A phenylalanine projecting from a helix, with a run of leucines nearby, marked the binding site on the HECT domain of the rat E3 ubiquitin-protein ligase TRIP12. A 68-residue minibinder was varied against this site, each variant being built on the best design so far, called the template. All structures, and all judgments of whether binding rose, fell or held, were computed rather than measured.

Target: PDHGYTHDSRAVKFLFEILSSFDNEQQRLFLQFVTGSPRLPVGGFRSLNPPLTIVRKTFESTENPDDFLPSVMTCVNYLKLPDYSSIEIMRDKLLIAAREGQQSFHLS

Starting binder: QEEGFTLRELFLIFIREALENKNLSPEEKEEIKRKLKRFYELLKNFASEEDLEIFERELEEFEKKVSQ

Predicted starting complex, target first:
Amino acid sequence: PDHGYTHDSRAVKFLFEILSSFDNEQQRLFLQFVTGSPRLPVGGFRSLNPPLTIVRKTFESTENPDDFLPSVMTCVNYLKLPDYSSIEIMRDKLLIAAREGQQSFHLS
Amino acid sequence: QEEGFTLRELFLIFIREALENKNLSPEEKEEIKRKLKRFYELLKNFASEEDLEIFERELEEFEKKVSQ
């Protein structure tokens, strides 16, 4: 079993295609999701330390990664990304997670 | 130790793979340029000034090679 992603992983290729296809609103949602911030600061997040890192979200052998959303650990700046079987599933789940994360800010 | 990748690494992987593909049509080259520029806009939110200069140089080199 793989304990992380390498640069040859399909998820690496999928993620680039998805992020490079985002319009301005989708980029904004993604930034809010990965930073845990309801508002984007003027000047961006370029001082994040450690840098935002994409890591593999792990599952039990009986679980299908395609059924789960990505999650964020903002204290360490990790995006935990399931190893989805297709780019369409990854795009869909990523946007769902980003939109649900935005709604949770309204409950605070 | 490190078990993931950063957005900087993702950008660099994609550019390297695009440069290795010698059979790109003009339409494919333009699409790749557009994708790299969109991804760069996202990276500006996370990258240091030094990293941004590197990314801009890599984009310029890609555009130069694909326009030959």
């Amino acid at each position: 079993p793989d304990h992380g992603y390498t640069h040859d992983s399909r998820a690496v290729k999928f993620l680039f295609e998805i992020l490079s296809s985002f319009d301005n609103e989708q980029q904004r949602l993604f930034l809010q999701f990965v930073t845990g911030s309801p508002r984007l600061p003027v000047g961006g997040f370029r001082s994040l330390n450690p840098p935002l890192t994409i890591v593999r979200k792990t599952f039990e052998s009986t679980e299908n990664p395609d059924d789960f959303l990505p999650s964020v650990m903002t204290c360490v700046n990790y995006l935990k990304l399931p190893d989805y079987s297709s780019i369409e599933i990854m795009r869909d789940k990523l946007l769902i997670a980003a939109r649900e994360g935005q709604q949770s800010f309204h409950l605070s | 130790q490190e078990e993931g990748f950063t957005l900087r690494e993702l950008f660099l992987i994609f550019i390297r793979e695009a440069l290795e593909n010698k059979n790109l049509s003009p339409e494919e080259k333009e699409e790749i340029k557009r994708k790299l520029k969109r991804f760069y806009e996202l990276l500006k939110n996370f990258a240091s000034e030094e990293d941004l200069e590197i990314f801009e140089r890599e984009l310029e080199e890609f555009e130069k090679k694909v326009s030959q």

In the starting model, Phe5 in the binder's opening loop and Leu7 in its first helix lay against target Ile54, on a strand. Binder Leu10, Phe14, Leu36 and Phe39 surrounded the projecting target Phe16, while Leu42, Asn45 and Phe46 of the binder's second helix met target Leu31.

Once p.Glu41Asn + p.Leu42Ile + p.Phe46Val was made, the predicted interaction was preserved. Binder Ile42 lost target Leu31, and Val46 gave up most of the ring's packing but formed backbone hydrogen bonds with target Phe45 and Leu48, perhaps in compensation. The template was unchanged.

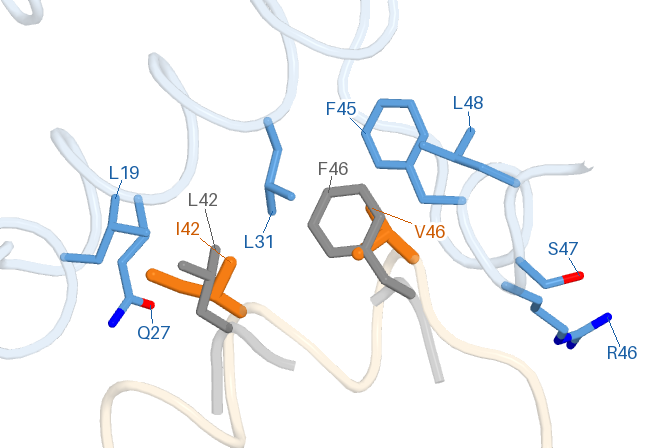
The swaps p.Leu42Ile + p.Phe46Val, old side chains gray and new ones orange, with target Leu31, Phe45 and Leu48 in blue. Only one of the repeated predictions is pictured each time, with dashes for its possible hydrogen bonds; the text counts only contacts that most of the models share.

Here p.Phe5Ile + p.Phe14Glu + p.Lys44Leu kept modelled binding steady and was not retained. Binder Ile5 lost target Leu15 but still packed against Tyr5, Val12 and Ile54. Binder Glu14 kept contact with target Phe16, suggesting that a ring was unnecessary, and Leu44 reached target Phe45.

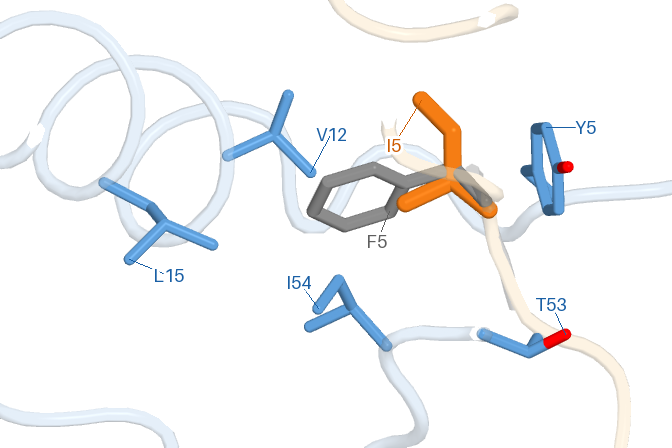
The swap p.Phe5Ile beside target Tyr5, Val12, Leu15 and Ile54.

As a variant of the template, p.Phe5Thr + p.Leu7Phe + p.Asn45Ile was predicted to be a far weaker binder. The small, polar Thr5 stopped packing against target Leu15 and Ile54, while the bulkier Phe7 extended to target Leu19 and Phe30. Binder Ile45 lost a backbone hydrogen bond to target Phe45. Any of these could have contributed.

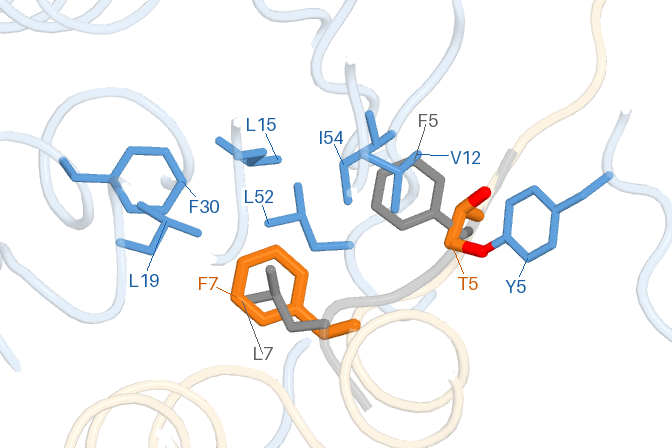
The swaps p.Phe5Thr + p.Leu7Phe among target Leu15, Leu19, Phe30 and Ile54.

The binder with p.Glu2Pro + p.Leu10Ile + p.Phe46Val was a stronger predicted hit and became the template. Its Ile10 kept target Leu15 and Phe16 but released Val12, and its Val46 again traded broad packing for a backbone hydrogen bond with target Leu48. Binder Pro2 made no lasting contact, though proline may have stiffened the loop. The contacts did not clearly explain the gain.

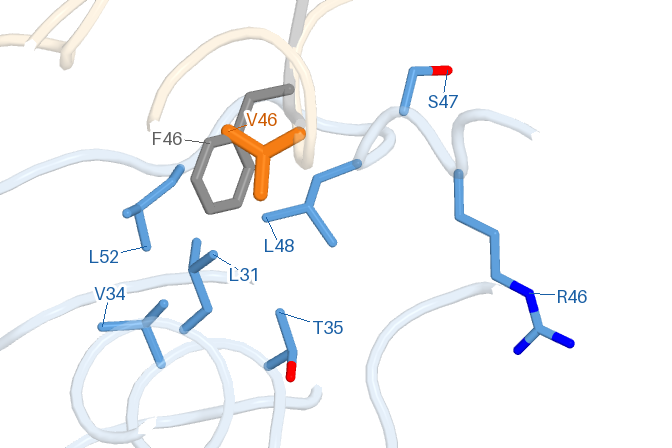
The swap p.Phe46Val near target Leu31, Val34, Leu48 and Leu52.

Toward TRIP12, p.Phe5Ile + p.Leu42Ile had no clear computed effect and was set aside. Binder Ile5 packed only against target Val12 and Ile42 lost target Leu31, but a new backbone hydrogen bond from binder Leu7 to target Leu52 may have offset this.

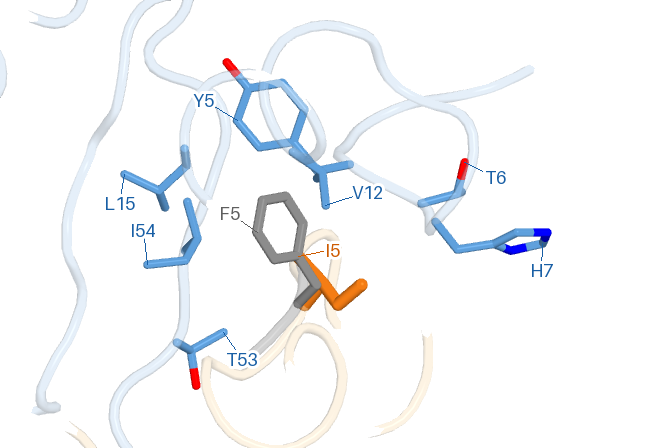
The swap p.Phe5Ile with target Tyr5, Val12 and Ile54.

Once p.Phe5Ile + p.Glu41Asn + p.Leu42Ile was made, the modelled interaction matched that of the template, which stayed in place. Binder Ile5 met target His7 and Val12, and Ile42 this time kept target Leu31. Binder Asn41, the sole addition to the preceding variant, only grazed target Gln27, as the glutamate had.

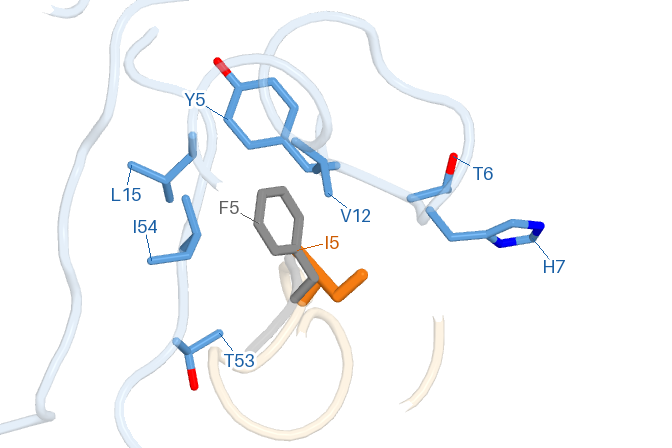
The swap p.Phe5Ile with target His7, Val12 and Ile54.

Here p.Phe14Val + p.Lys44Asn kept predicted binding steady and was not adopted. Binder Val14 lost target Val12 and Lys13 while holding Phe16, and position 44 stayed at the fringe. Neither position appeared to need a large side chain.

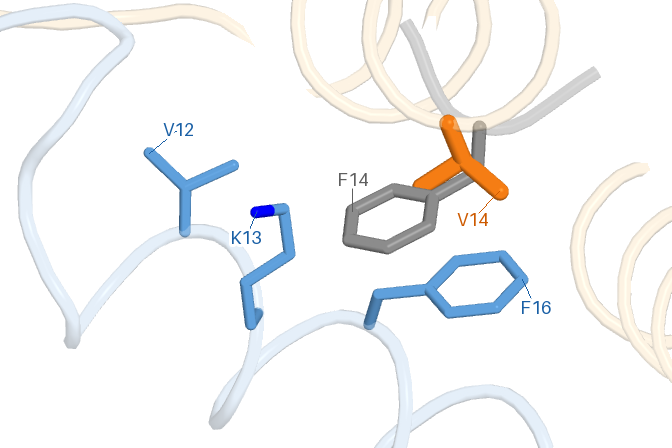
The swap p.Phe14Val opposite target Val12, Lys13 and Phe16.

The variant p.Glu3Tyr + p.Phe14Glu was computed to be a slightly stronger binder and became the template. Binder Tyr3 lost a backbone hydrogen bond to target Tyr5 and merely brushed the surface. Binder Glu14 stayed against target Phe16 and, along with binder Glu17, formed a salt bridge to target Lys13, a plausible source of the small gain.

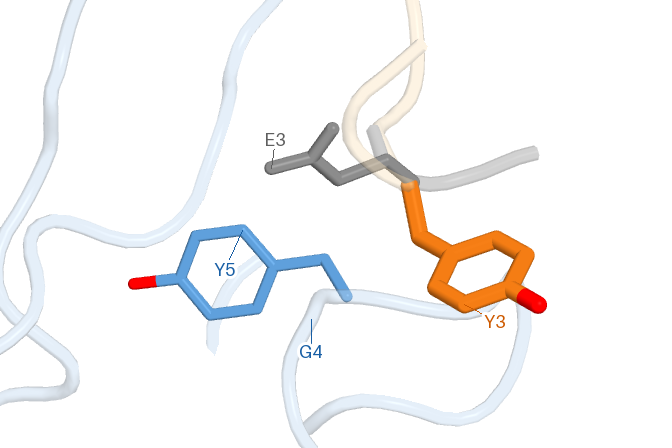
The swap p.Glu3Tyr beside target Gly4 and Tyr5.

The binder with p.Phe5Ile + p.Glu41Asn + p.Lys44Leu was a slightly stronger predicted hit and was carried forward. Its Ile5 exchanged the ring's wider contacts for target His7 and Val12, and its Leu7 again bonded to the backbone of target Leu52. The other swaps remained peripheral. All three had appeared in neutral variants, so the cause was uncertain.

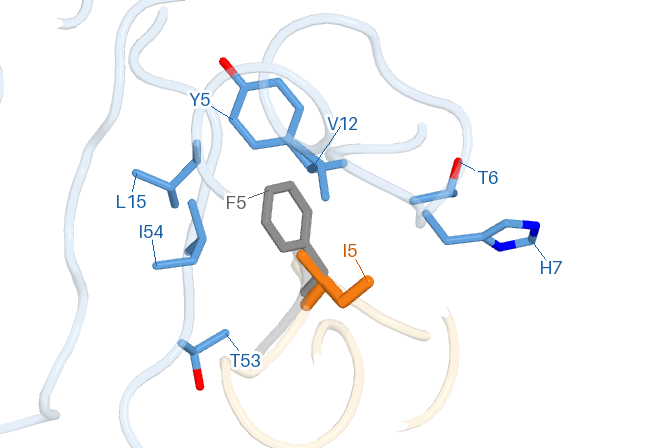
The swap p.Phe5Ile among target His7, Val12, Leu15 and Ile54.

Toward TRIP12, p.Arg38Ile + p.Leu42Ile + p.Asn45Tyr was computed to be unfavorable. In the binder's second helix, Ile38 lost the arginine's hydrogen bonds to target Phe22, Asn24 and Gln27, while Ile42 kept the leucine's partners. Binder Tyr45 added target Leu40 to its contact with Leu31, but its bulk may have suited that spot poorly.

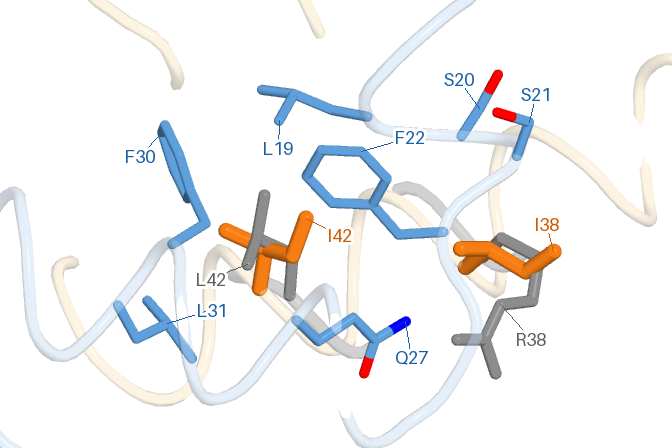
The swaps p.Arg38Ile + p.Leu42Ile against target Ser20, Phe22, Gln27 and Leu31.

Once p.Arg8Ile + p.Leu44His + p.Asn45Thr was made, the predicted interaction was severely undermined. Binder Ile8 gained target Phe45, but His44 had no partner and Thr45 only skimmed target Leu31. Binder Ile5 also lost its packing and Leu7 its backbone bond, suggesting a wider disturbance.

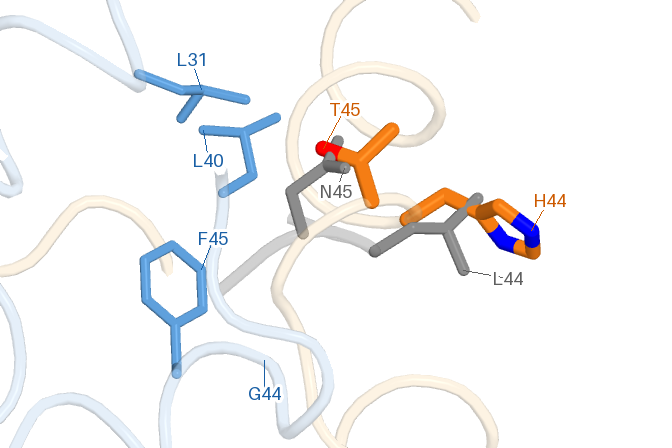
The swaps p.Leu44His + p.Asn45Thr near target Leu31, Leu40 and Phe45.

Here p.Lys33Leu + p.Arg38Thr + p.Glu53Ala raised modelled binding slightly, giving a new template. Binder Thr38 shed hydrogen bonds to target Phe22 and Asn24 but kept the packing on Ser20 and the backbone bond to Gln27. Binder Thr6 gained target Leu52. The binder's Leu33 and Ala53 lay outside the interface, so any contribution from them was presumably indirect.

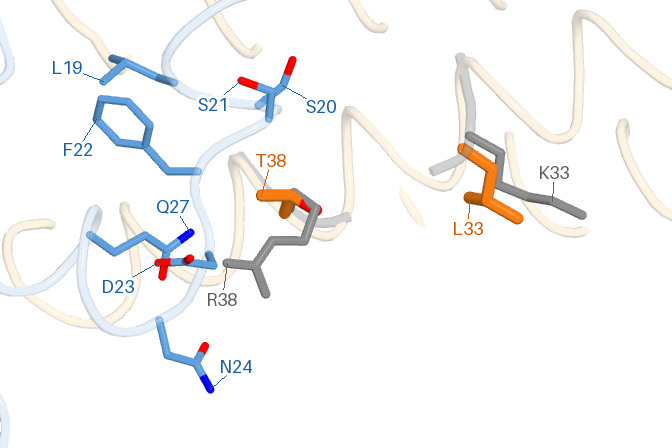
The swaps p.Lys33Leu + p.Arg38Thr with target Ser20, Phe22, Asn24 and Gln27.

As a variant of this template, p.Glu14Leu + p.Leu42Ser + p.Asn45Trp was predicted to bind far more weakly. Binder Leu14 still met target Phe16, but Ser42 abandoned target Leu19, Phe30 and Leu31. Uncovering that hydrophobic patch was probably costly, even with binder Trp45 spreading onto target Leu40, Pro41 and Val42.

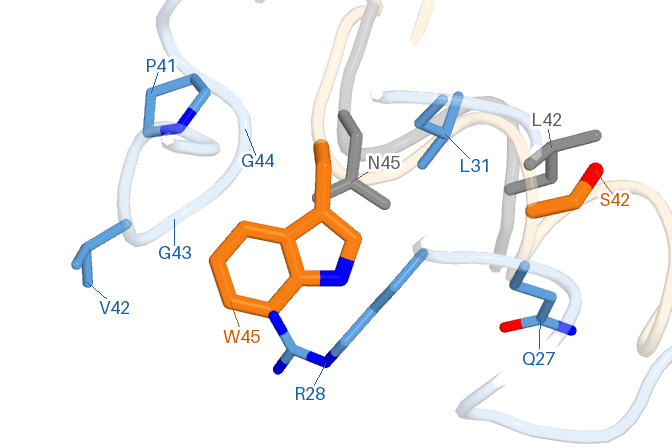
The swaps p.Leu42Ser + p.Asn45Trp near target Gln27, Leu31, Pro41 and Val42.

The binder with p.Leu7Val + p.Phe39Val + p.Leu42Tyr was a far weaker predicted hit. Its shortened Val7 lost target Ile54, and its Val39 lost target Leu19. Binder Tyr42 kept the leucine's contacts and added a hydrogen bond to the backbone of target Leu19, so either thinner packing at the valines or crowding by the ring could have been responsible.

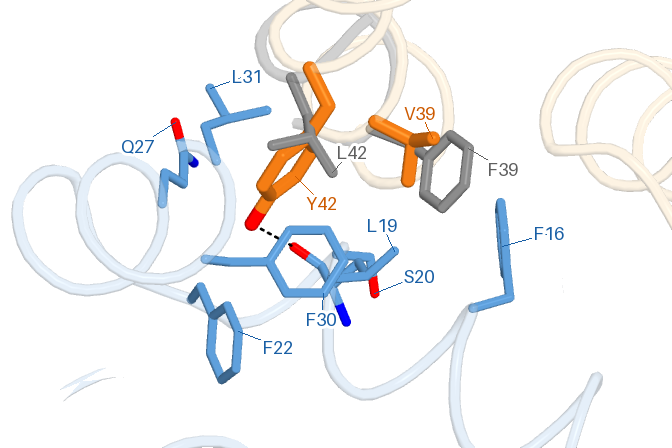
The swaps p.Phe39Val + p.Leu42Tyr against target Phe16, Leu19, Phe22 and Phe30.

Toward TRIP12, p.Ile5His + p.Leu52Tyr was computed to be strongly unfavorable. Binder His5 kept the backbone bond with target Ile54 but lost packing on Thr6, His7 and Val12, consistent with a preference for a nonpolar side chain. Tyr52, in the binder's third helix, newly met target Phe45 and may have shared the blame.

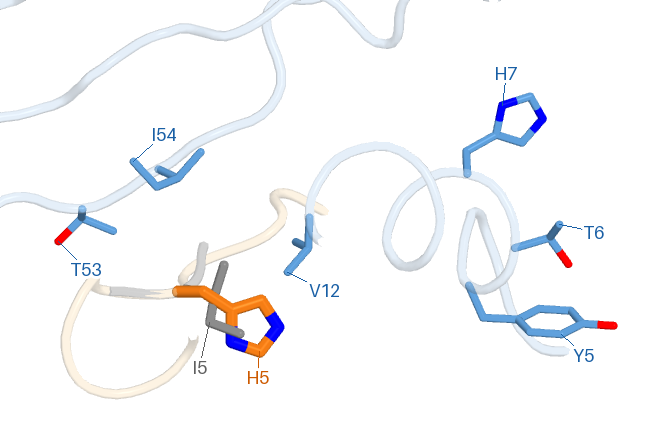
The swap p.Ile5His beside target Thr6, His7, Val12 and Ile54.

Once p.Glu31Arg + p.Thr38Ile was made, the predicted interaction was preserved, and the template stood. Binder Arg31 had no partner, and Ile38 reproduced the threonine's contacts with target Ser20 and Gln27. This tolerance hinted that binder Tyr45, more than Ile38, had hurt the earlier variant carrying both.

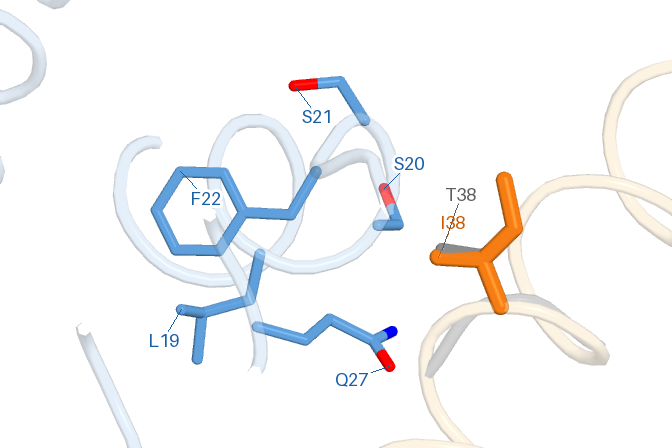
The swap p.Thr38Ile near target Ser20 and Gln27.

Here p.Asn41Ser + p.Glu49Lys kept computed binding steady and was not retained. Binder Ser41 turned a glancing contact with target Gln27 into a hydrogen bond, perhaps worth little in competition with water. Binder position 49 was out of steady contact with either charge.

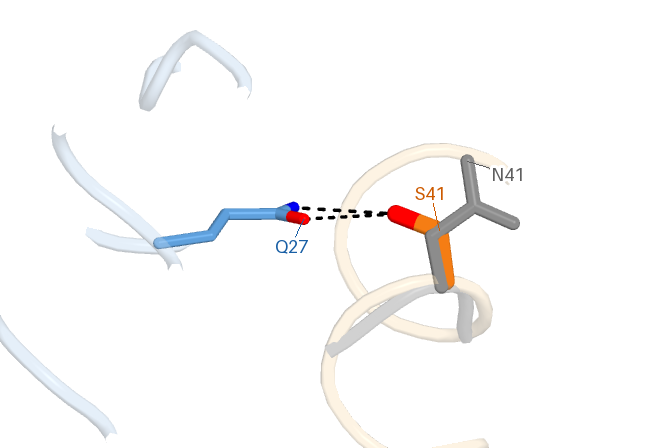
The swap p.Asn41Ser beside target Gln27.

The best design carried p.Glu2Pro + p.Glu3Tyr + p.Phe5Ile + p.Leu10Ile + p.Phe14Glu + p.Lys33Leu + p.Arg38Thr + p.Glu41Asn + p.Lys44Leu + p.Phe46Val + p.Glu53Ala. It was predicted to bind far better than the starting binder, with a confidently modelled interface.

Final binder: QPYGITLREIFLIEIREALENKNLSPEEKEEILRKLKTFYNLLLNVASEEDLAIFERELEEFEKKVSQ

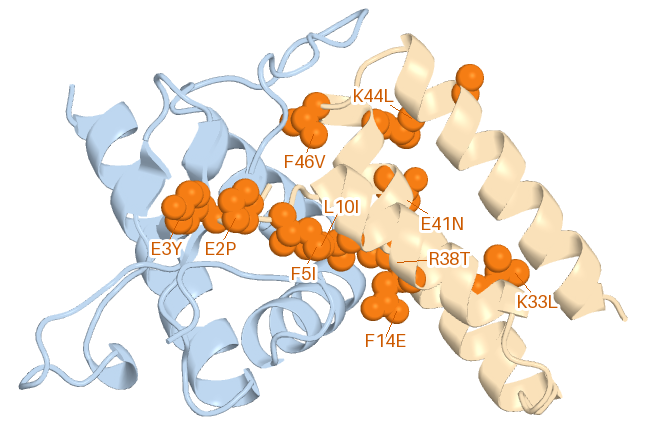
The final complex, with the target pale blue, the binder pale orange and side chains that differ from the start as orange spheres.

The predictions favored a binder that paired its backbone with target Leu48, Leu52 and Ile54 and covered the neighboring helices with fitted hydrophobic side chains. On the binder, that meant isoleucine or phenylalanine at 5 and leucine at 7 along the target strand; Ile10, Leu36 and Phe39 around target Phe16; and leucine, or alternatively isoleucine, at 42 over target Leu19 and Phe30. Valine sufficed at 46. Charged residues suited the rim, with binder Glu14 near target Lys13 and binder Lys35 paired with target Glu17, while binder positions 38, 41 and 44 were permissive.

The predictions disfavored variants with polar residues at binder positions 5 or 42, a resized Leu7, a smaller residue for Phe39, or any tested replacement of Asn45. Because these swaps always came with others, each was a warning sign rather than an isolated cause.